This site poses a problem of mixed chemistry. Aromatic and aliphatic side chains lie among acidic and basic ones, so a binder must cover oily surface without burying charges unpaired. The target is the bacterial [ribosomal protein bS18]-alanine N-acetyltransferase, and the binder is an 83-residue minibinder.

Target sequence: MEMPQKSPKVQIRPMKSEDLPAVLRIERETFSNPWSSRELVAAMEEPDCQAIAGVVDGRLAGYAMAWFLSEEVHIGNLAVAEMHRGKNIGSALLRAILKKAEGAHVARLTLEVRASNEAAQALYRAHGFREVAIRKAYYLRPREDALVMMKGL

Starting binder: MSKKAQEVVEKVSDKLVKELKKEIIKYPDFSFDYYKIVVPRRAHKNFKDYESPERYLAVQESIDITLNRLAEFILKKEEEEEQ

The two are predicted to dock like this:
């Protein structure tokens, strides 16, 4: 692994309670069914959940939440603020999760993504995820199939 | 899948659906996308001590059944509220 000479454009760190207002704003701009503040707090308090933030110039640019389950890591949420897209922040968040999963010696990572979400699918494919199943009519508002994607470790 | 594994799948699915319906009713600000994360986590937990070559398949089936039943519940609830 090559060591960076200066700070990278994206700093990855644990999500903090003070990040919640910015996380909620990104949720509302990104997803049809954004999580509530109550749900975000509940997720951050779960011992199995690892919530991370991507920070650019001291401001929250993106976040991800993953659950470390017995033999797998489930990526439940990953989003990047609209103004920061195209700057590899999604890849940085995903690489951080992959590094933690490798250190935990889990067998695989899994996620669901809307069948229409080509950008997210391309991101995951670029990191070695592949489609393994379809969950029919999985999403609501709007109703849509999910692709189940998996990466073996 | 064996009949024994199918019985465990039904038992776990019934339990999860019952629990999550209560939470959805209790918290009117629920997000279905959040509960999609909760279901896989709780399914895996309910099979933690289940030692079988079919464990992975049983967990996945439990997730599918639970999510489908919750989706039906939410859609029916919305239809009733429109009437």
């Amino acid at each position: 692994m090559e060591m960076p000479q200066k700070s990278p454009k994206v700093q990855i760190r644990p999500m903090k309670s003070e990040d919640l207002p910015a996380v909620l704003r990104i949720e509302r701009e990104t997803f049809s069914n954004p999580w509530s503040s109550r749900e975000l707090v509940a997720a951050m308090e779960e011992p199995d959940c690892q919530a991370i933030a991507g920070v650019v110039d001291g401001r929250l640019a993106g976040y991800a939440m993953a659950w470390f389950l017995s033999e797998e890591v489930h990526i439940g949420n990953l989003a990047v603020a609209e103004m920061h897209r195209g700057k590899n922040i999604g890849s940085a968040l995903l690489r951080a999760i992959l590094k933690k999963a490798e250190g935990a010696h889990v067998a695989r990572l899994t996620l669901e993504v809307r069948a229409s979400n080509e950008a997210a699918q391309a991101l995951y494919r670029a990191h070695g995820f592949r489609e393994v199943a379809i969950r029919k009519a999985y999403y609501l508002r709007p109703r849509e199939d999910a692709l189940v994607m998996m990466k073996g470790l | 899948m064996s009949k024994k594994a199918q019985e465990v799948v039904e038992k776990v699915s019934d339990k999860l659906v019952k629990e999550l319906k209560k939470e959805i009713i209790k918290y009117p600000d629920f997000s279905f996308d959040y509960y999609k994360i909760v279901v896989p986590r709780r399914a895996h937990k309910n099979f933690k001590d289940y030692e079988s070559p079919e464990r992975y398949l049983a967990v996945q089936e439990s997730i599918d059944i639970t999510l489908n039943r919750l989706a039906e519940f939410i859609l029916k609830k919305e239809e009733e509220e429109e009437q």

All structures and outcomes here come from comparing computed models, and none is measured. Each step mutates the parent, meaning the best binder so far, at several positions together.

## Step 1

In which direction do Tyr27Trp, Ser31Arg and Glu78Trp move predicted binding?

Result: Sharply downward. In the parent, loop residues Tyr27 and Ser31 meet the target's Arg38, Asn33 and Glu39, while Glu78 in helix 3 pairs with its Arg141. The variant cannot be placed reliably, so crowding and the lost ion pair are only possible causes. The starting design remains the parent.

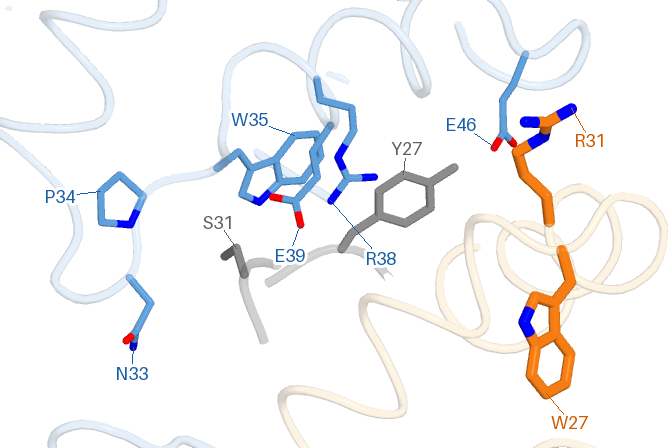
Ser31Arg and Tyr27Trp overlaid on the parent's pose near target Asn33, Arg38 and Glu39, with old side chains gray, new ones orange and target residues blue. Each close-up shows one of several predicted models, with close polar atoms joined by dashes; the text counts only contacts that most of the models share.

## Step 2

Imagine the parent with Arg41Gln, Leu67Tyr and Ile74Ser. How does its affinity compare?

Result: Predicted affinity is lower, and the parent stays. In helix 2, Arg41 forms a salt bridge with target Glu46 and lies against Trp67 and Leu69; glutamine reaches only Glu46, through a hydrogen bond. Tyr67 adds contact with target Arg135, but Ser74 largely releases target Leu140. Lost charge pairing and nonpolar cover may both matter.

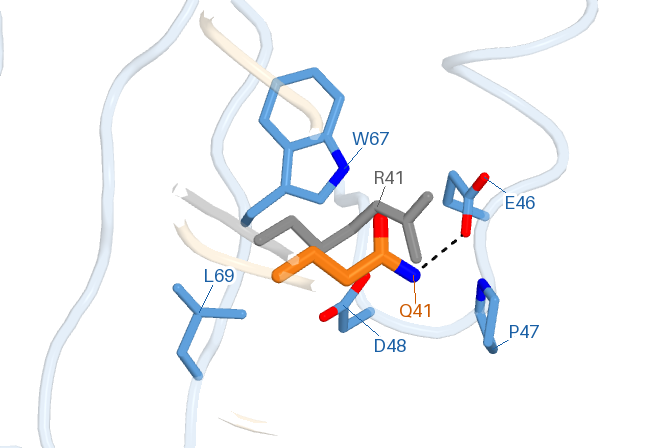
Arg41Gln with target Glu46, Trp67 and Leu69.

## Step 3

Are Asp33Pro, Ile37Met and Leu75Val expected to raise or lower binding?

Result: Lower it, so they are dropped. In helix 2, Pro33 still meets target Asn33, and Met37 keeps isoleucine's contacts with target Trp35, Trp67 and Gly76. The shorter Val75 only grazes the target's Leu140 and Arg143, and the binder's Ile74 also leaves Leu140, suggesting that helix 3 loosens.

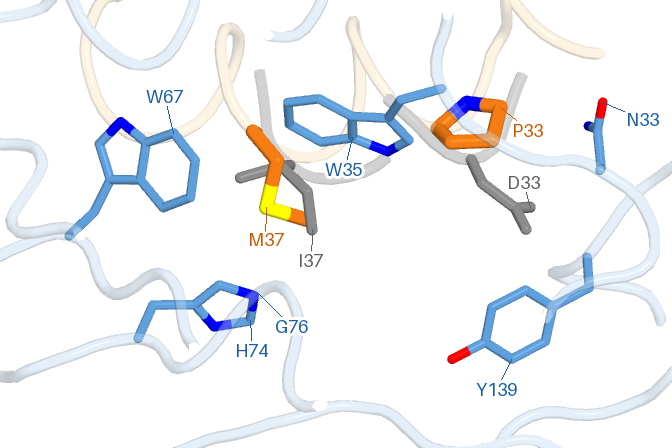
Ile37Met and Asp33Pro with target Asn33, Trp35 and Trp67.

## Step 4

Do Tyr27His, Lys36Asn and Arg41Glu raise, lower or preserve modelled binding?

Result: They lower it greatly, leaving no dependable binding arrangement, and are discarded. The parent's Tyr27 rests on target Arg38, and its Lys36 on target Tyr138 and Tyr139. Glu41 would put a negative charge where arginine pairs with target Glu46, a plausible source of repulsion.

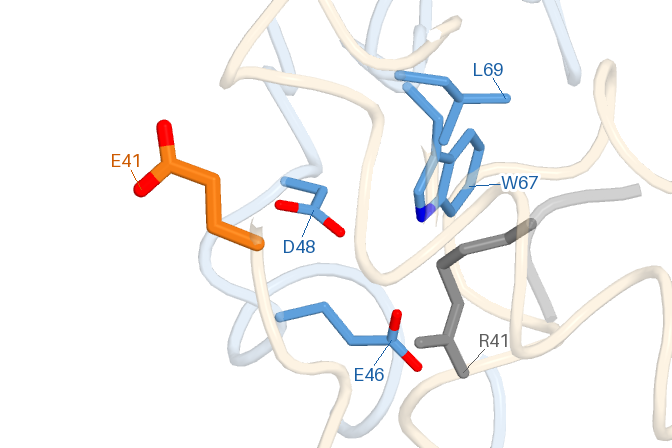
Arg41Glu overlaid on the parent's pose beside target Glu46 and Asp48.

## Step 5

Do Tyr27Phe, Phe30Glu and Ile74Tyr weaken or strengthen the predicted grip?

Result: They weaken it severely, and the parent stands. Tyr27 loses its hydroxyl beside target Arg38, the loop's Phe30 becomes an acid near target Glu39, and a larger ring replaces Ile74 at target Leu140. With the variant's position uncertain, contacts cannot identify the cause.

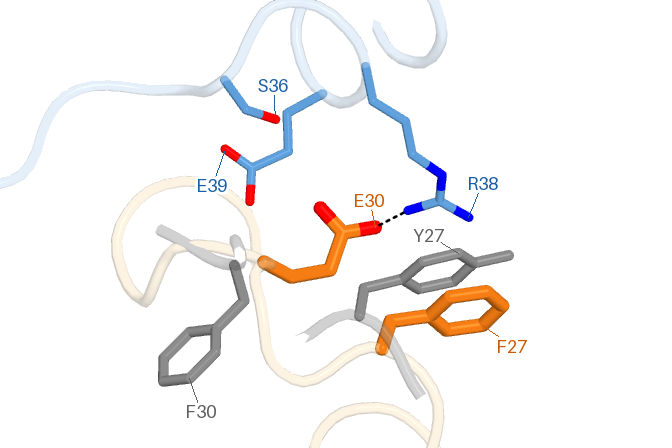
Phe30Glu and Tyr27Phe near target Arg38 and Glu39.

## Step 6

Is binding lost with Lys4Glu, Pro40Arg and Asn68Asp?

Result: No, a large gain is predicted, and this variant becomes the parent. Pro40, in helix 2, only brushes target Leu69. Arginine reaches the target's strands, hydrogen-bonding to His74 and forming a salt bridge with Glu112, despite the like charge of nearby Arg135. The binder's Glu4 and Asp68 make no lasting contact, so Arg40 is the likeliest contributor, though it is not tested alone.

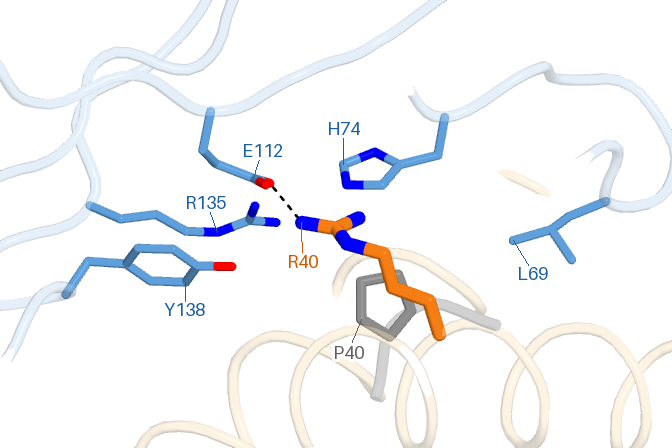
Pro40Arg with target His74, Glu112 and Arg135.

## Step 7

Which way does predicted binding shift with Gln60Asn, Asp64Asn and Glu72Asp, all in helix 3?

Result: Upward, and all three are carried forward. Gln60 scarcely reaches target Arg135, whereas Asn60 hydrogen-bonds to it. Asn64 exchanges a salt bridge with the same arginine for a hydrogen bond, so two neutral amides appear to suit it. The binder's position 72 stays clear of the target, while its Ser31 regains a backbone hydrogen bond to target Asn33.

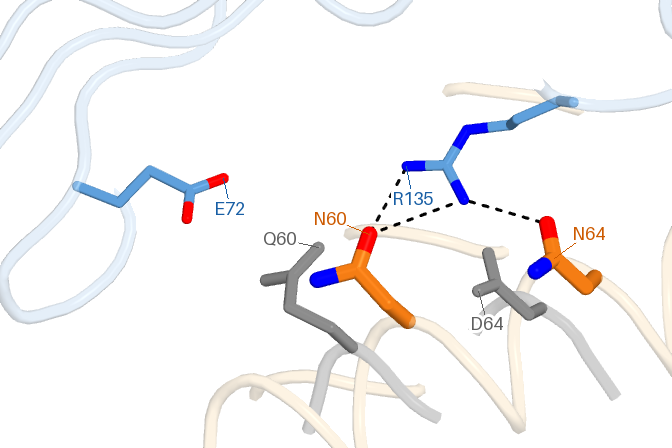
Gln60Asn and Asp64Asn with target Arg135 and Glu72.

## Step 8

How does a version carrying Lys36Asn, Arg40Ile and Leu67Ser compare with the parent?

Result: Its computed affinity is far lower, with no trustworthy placement, so it is dropped. The parent's Arg40 pairs with target Glu72 and Glu112, which isoleucine cannot do. Lys36 and Leu67 both lie against target Tyr138, and shorter polar replacements probably uncover that ring.

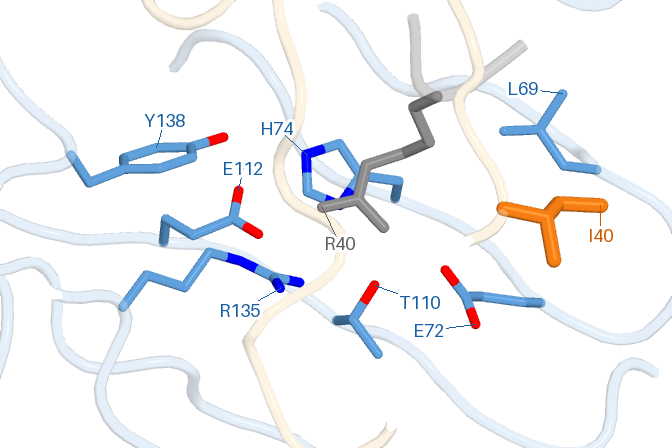
Arg40Ile overlaid on the parent's pose near target Glu72, His74 and Glu112.

## Step 9

Would Ser31Ala, Phe32Met and Arg55Lys be expected to raise or lower binding?

Result: Lower it substantially, so the parent is kept. Ala31 lacks the hydroxyl that bonds to target Asn33, although Met32 adds a backbone bond there and still covers target Leu140. In helix 3, Lys55 loses arginine's hydrogen bond to target Ser70 and salt bridge with Glu71. Charge alone seems insufficient at this position.

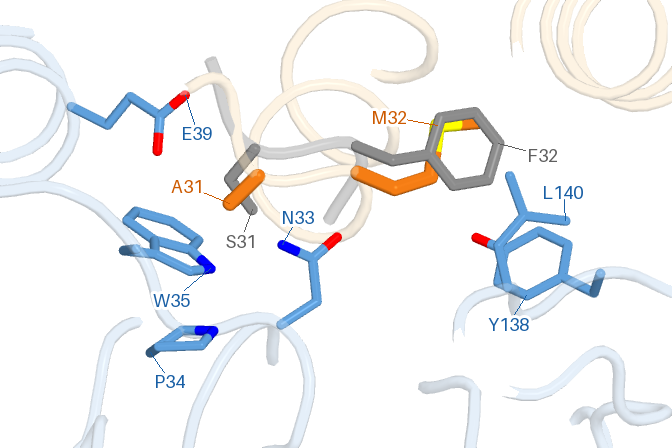
Ser31Ala and Phe32Met with target Asn33, Trp35 and Leu140.

## Step 10

Is modelled binding raised, lowered or preserved by Tyr35His, Ile37Val and Arg40Tyr?

Result: It is lowered, and the mutations are set aside. Tyr40 still touches target His74 and hydrogen-bonds to Glu112, but both of arginine's salt bridges vanish, the likeliest cost. Val37 retains the target's two tryptophans, and the binder's position 35 remains marginal.

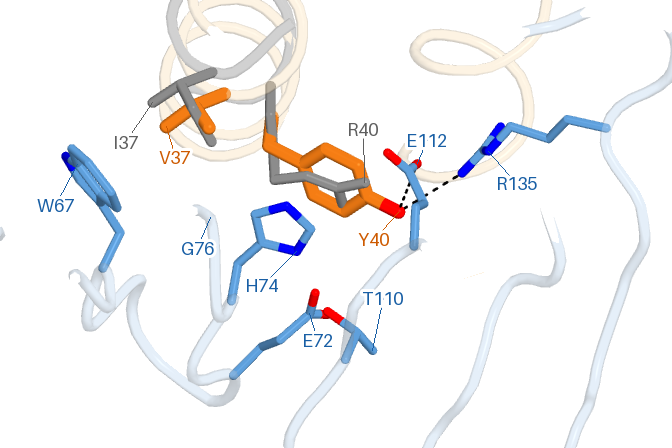
Arg40Tyr and Ile37Val with target Trp67, His74 and Glu112.

## Step 11

Is the grip weaker or stronger with Tyr34Gly, Ile37Phe and Asn60Trp?

Result: Much weaker in the prediction, so the parent stays. Glycine removes the helix 2 ring that covers target Trp35 and Glu39. Trp60 gives up the hydrogen bond to target Arg135 for contact with Val148. Phe37 reaches more of the target, including His74, but this apparently fails to compensate.

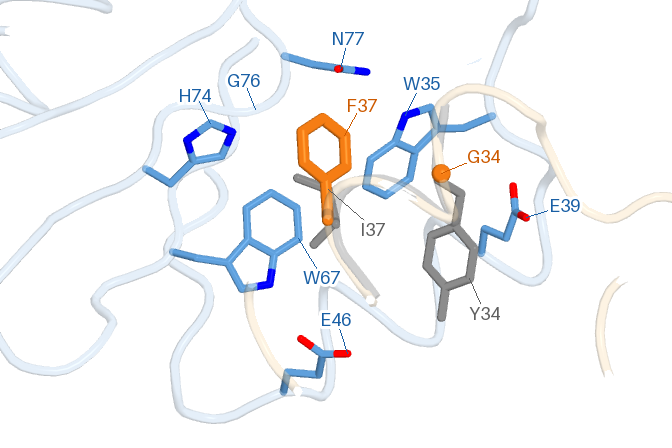
Ile37Phe and Tyr34Gly with target Trp35, Glu39 and Trp67.

## Step 12

Is binding lost with Tyr34Val, Asn60Tyr and Ile74Glu?

Result: Yes, predicted binding declines steeply, and the variant is dropped. Val34 still meets target Trp35 and Glu39, and position 74 stays peripheral, but Tyr60 abandons target Arg135. The binder's Tyr27 and Asp29 also release target Arg38, so the damage may extend to the loop.

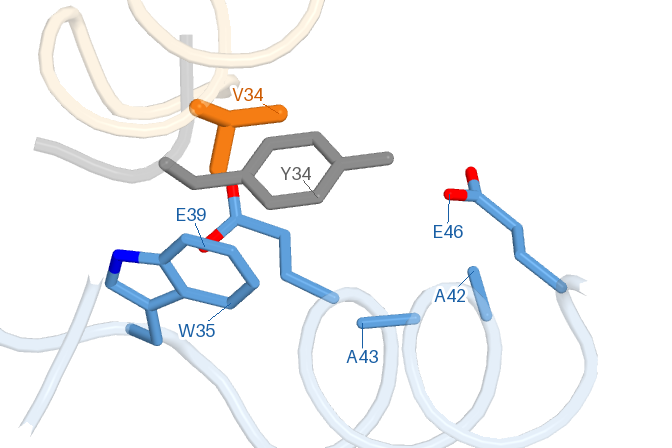
Tyr34Val with target Trp35 and Glu39.

## Step 13

In which direction do Lys36Tyr, Arg41Lys and His44Ser, all in helix 2, move computed binding?

Result: Far downward, leaving the parent in place. Tyr36 turns from target Tyr138 toward His74 and Glu112, losing a hydrogen bond to Tyr138's backbone. Lys41 keeps the salt bridges with target Glu46 and Asp48 but leaves Trp67. Ser44 loses histidine's contacts with target Leu69 and Glu72. Shape seems to matter alongside charge.

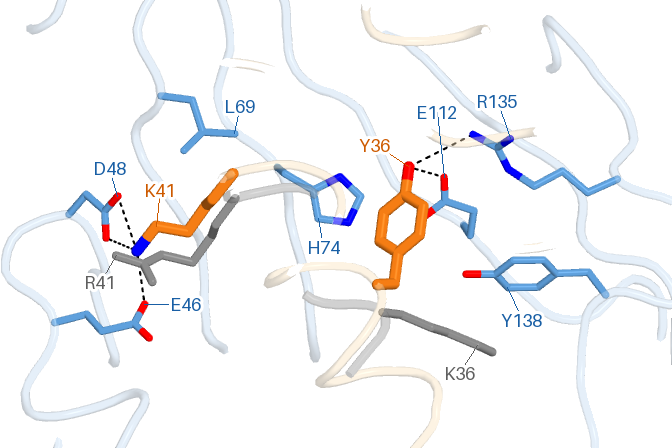
Arg41Lys and Lys36Tyr with target Glu46, Asp48, His74 and Glu112.

## Step 14

Suppose the parent gains Phe32Met, Asn60Asp and Ile74Met. How does affinity compare?

Result: It is predicted to be lower, and none is kept. Asp60 turns the hydrogen bond with target Arg135 into a salt bridge, but neither methionine holds target Leu140, which Phe32 covers in the parent. That loss, with fewer contacts from the binder's Tyr27 and Ser31, may outweigh the ion pair.

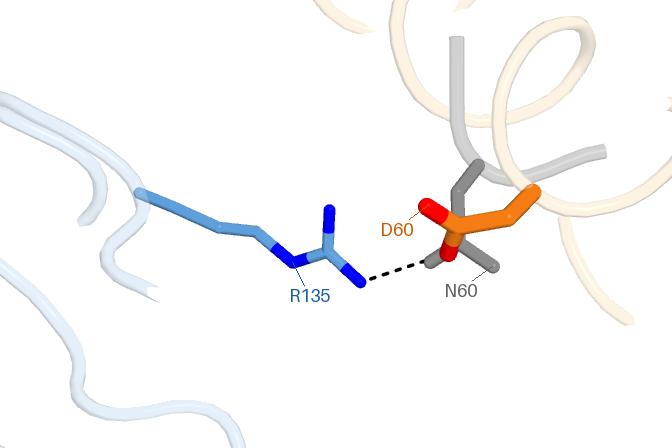
Asn60Asp with target Arg135.

## Step 15

Should Ser31Ala, Lys36Ala and Arg40Lys raise or lower predicted binding?

Result: They lower it, and the parent remains. Lys40 keeps target His74 and Glu112 but misses Glu72 and Leu69, perhaps because it lacks arginine's broad, forked tip. The alanines forfeit hydrogen bonds to the target backbone at Asn33 and Tyr138.

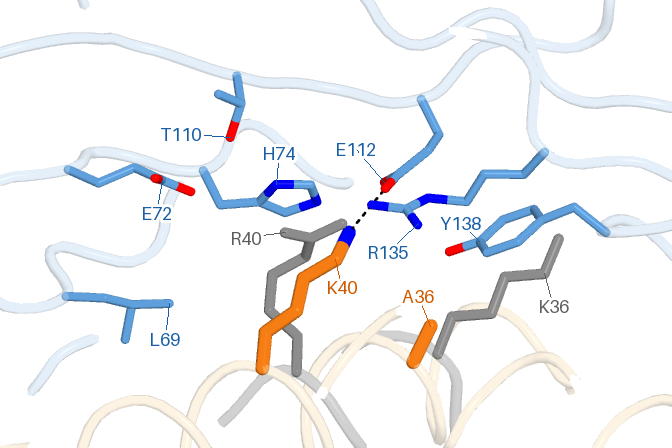
Arg40Lys and Lys36Ala with target Glu72, Glu112 and Tyr138.

## Step 16

Do Tyr34Phe, Tyr35Phe and Ile37Thr raise, lower or preserve binding?

Result: They lower it in the model and are discarded. Phe34 adds contact with target Ala42 and Ala43, Phe35 sits clear, and Thr37 still meets both target tryptophans. These contacts explain little, though a polar threonine may suit the rings poorly and the binder's Tyr27 and Ser31 lose contacts.

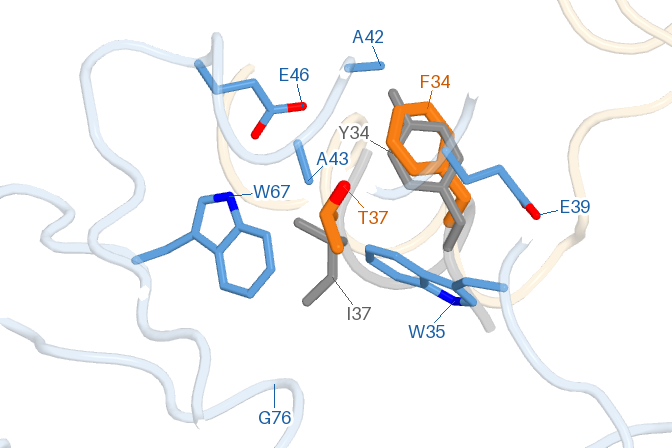
Tyr34Phe and Ile37Thr with target Trp35, Ala42, Ala43 and Trp67.

## Step 17

Do Arg40His, Arg41Glu and Arg55Gln weaken or strengthen the modelled grip?

Result: They weaken it greatly, and the parent is retained. His40 hydrogen-bonds to target Glu112 but forms no salt bridge, and Gln55 releases target Ser70 and Glu71. Glu41 faces target Glu46 and Asp48, probably replacing attraction with repulsion.

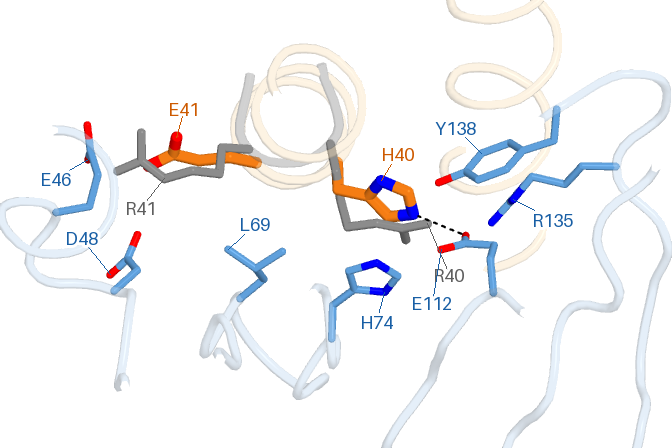
Arg40His and Arg41Glu with target Glu46, Asp48 and Glu112.

## What this target wants

The best design is the step 7 variant, carrying Lys4Glu, Pro40Arg, Gln60Asn, Asp64Asn, Asn68Asp and Glu72Asp. Its interface is modelled with confidence, and it is predicted to bind far better than the start.

Final binder: MSKEAQEVVEKVSDKLVKELKKEIIKYPDFSFDYYKIVVRRRAHKNFKDYESPERYLAVNESINITLDRLADFILKKEEEEEQ

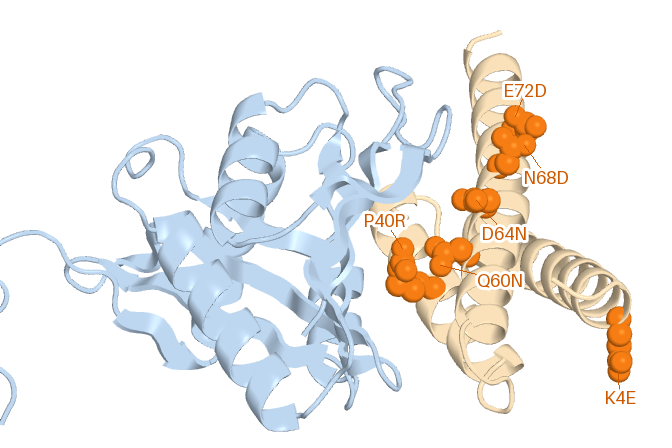
The final complex, with the target pale blue, the binder pale orange and side chains that differ from the start as orange spheres.

Because mutations come in groups, each preference is an inference. The predictions favor arginines facing the target's acids: Arg40 at Glu72 and Glu112, Arg41 at Glu46 and Asp48, and Arg55 at Glu71. They also favor small amides at binder positions 60 and 64, hydrogen-bonding to target Arg135.

For nonpolar cover, they favor Tyr34 against target Trp35, Ile37 against both target tryptophans, Leu67 and the long chain of Lys36 on target Tyr138, and Phe32 and Leu75 on target Leu140. At the edges, the binder's Tyr27 and Asp29 hold target Arg38, its Ser31 bonds to target Asn33, and its Glu78 pairs with target Arg141.

The predictions disfavor an acid at binder position 41, bulky rings at 60, shortening the side chains that cover nonpolar patches, and replacing any of the three arginines, even with lysine.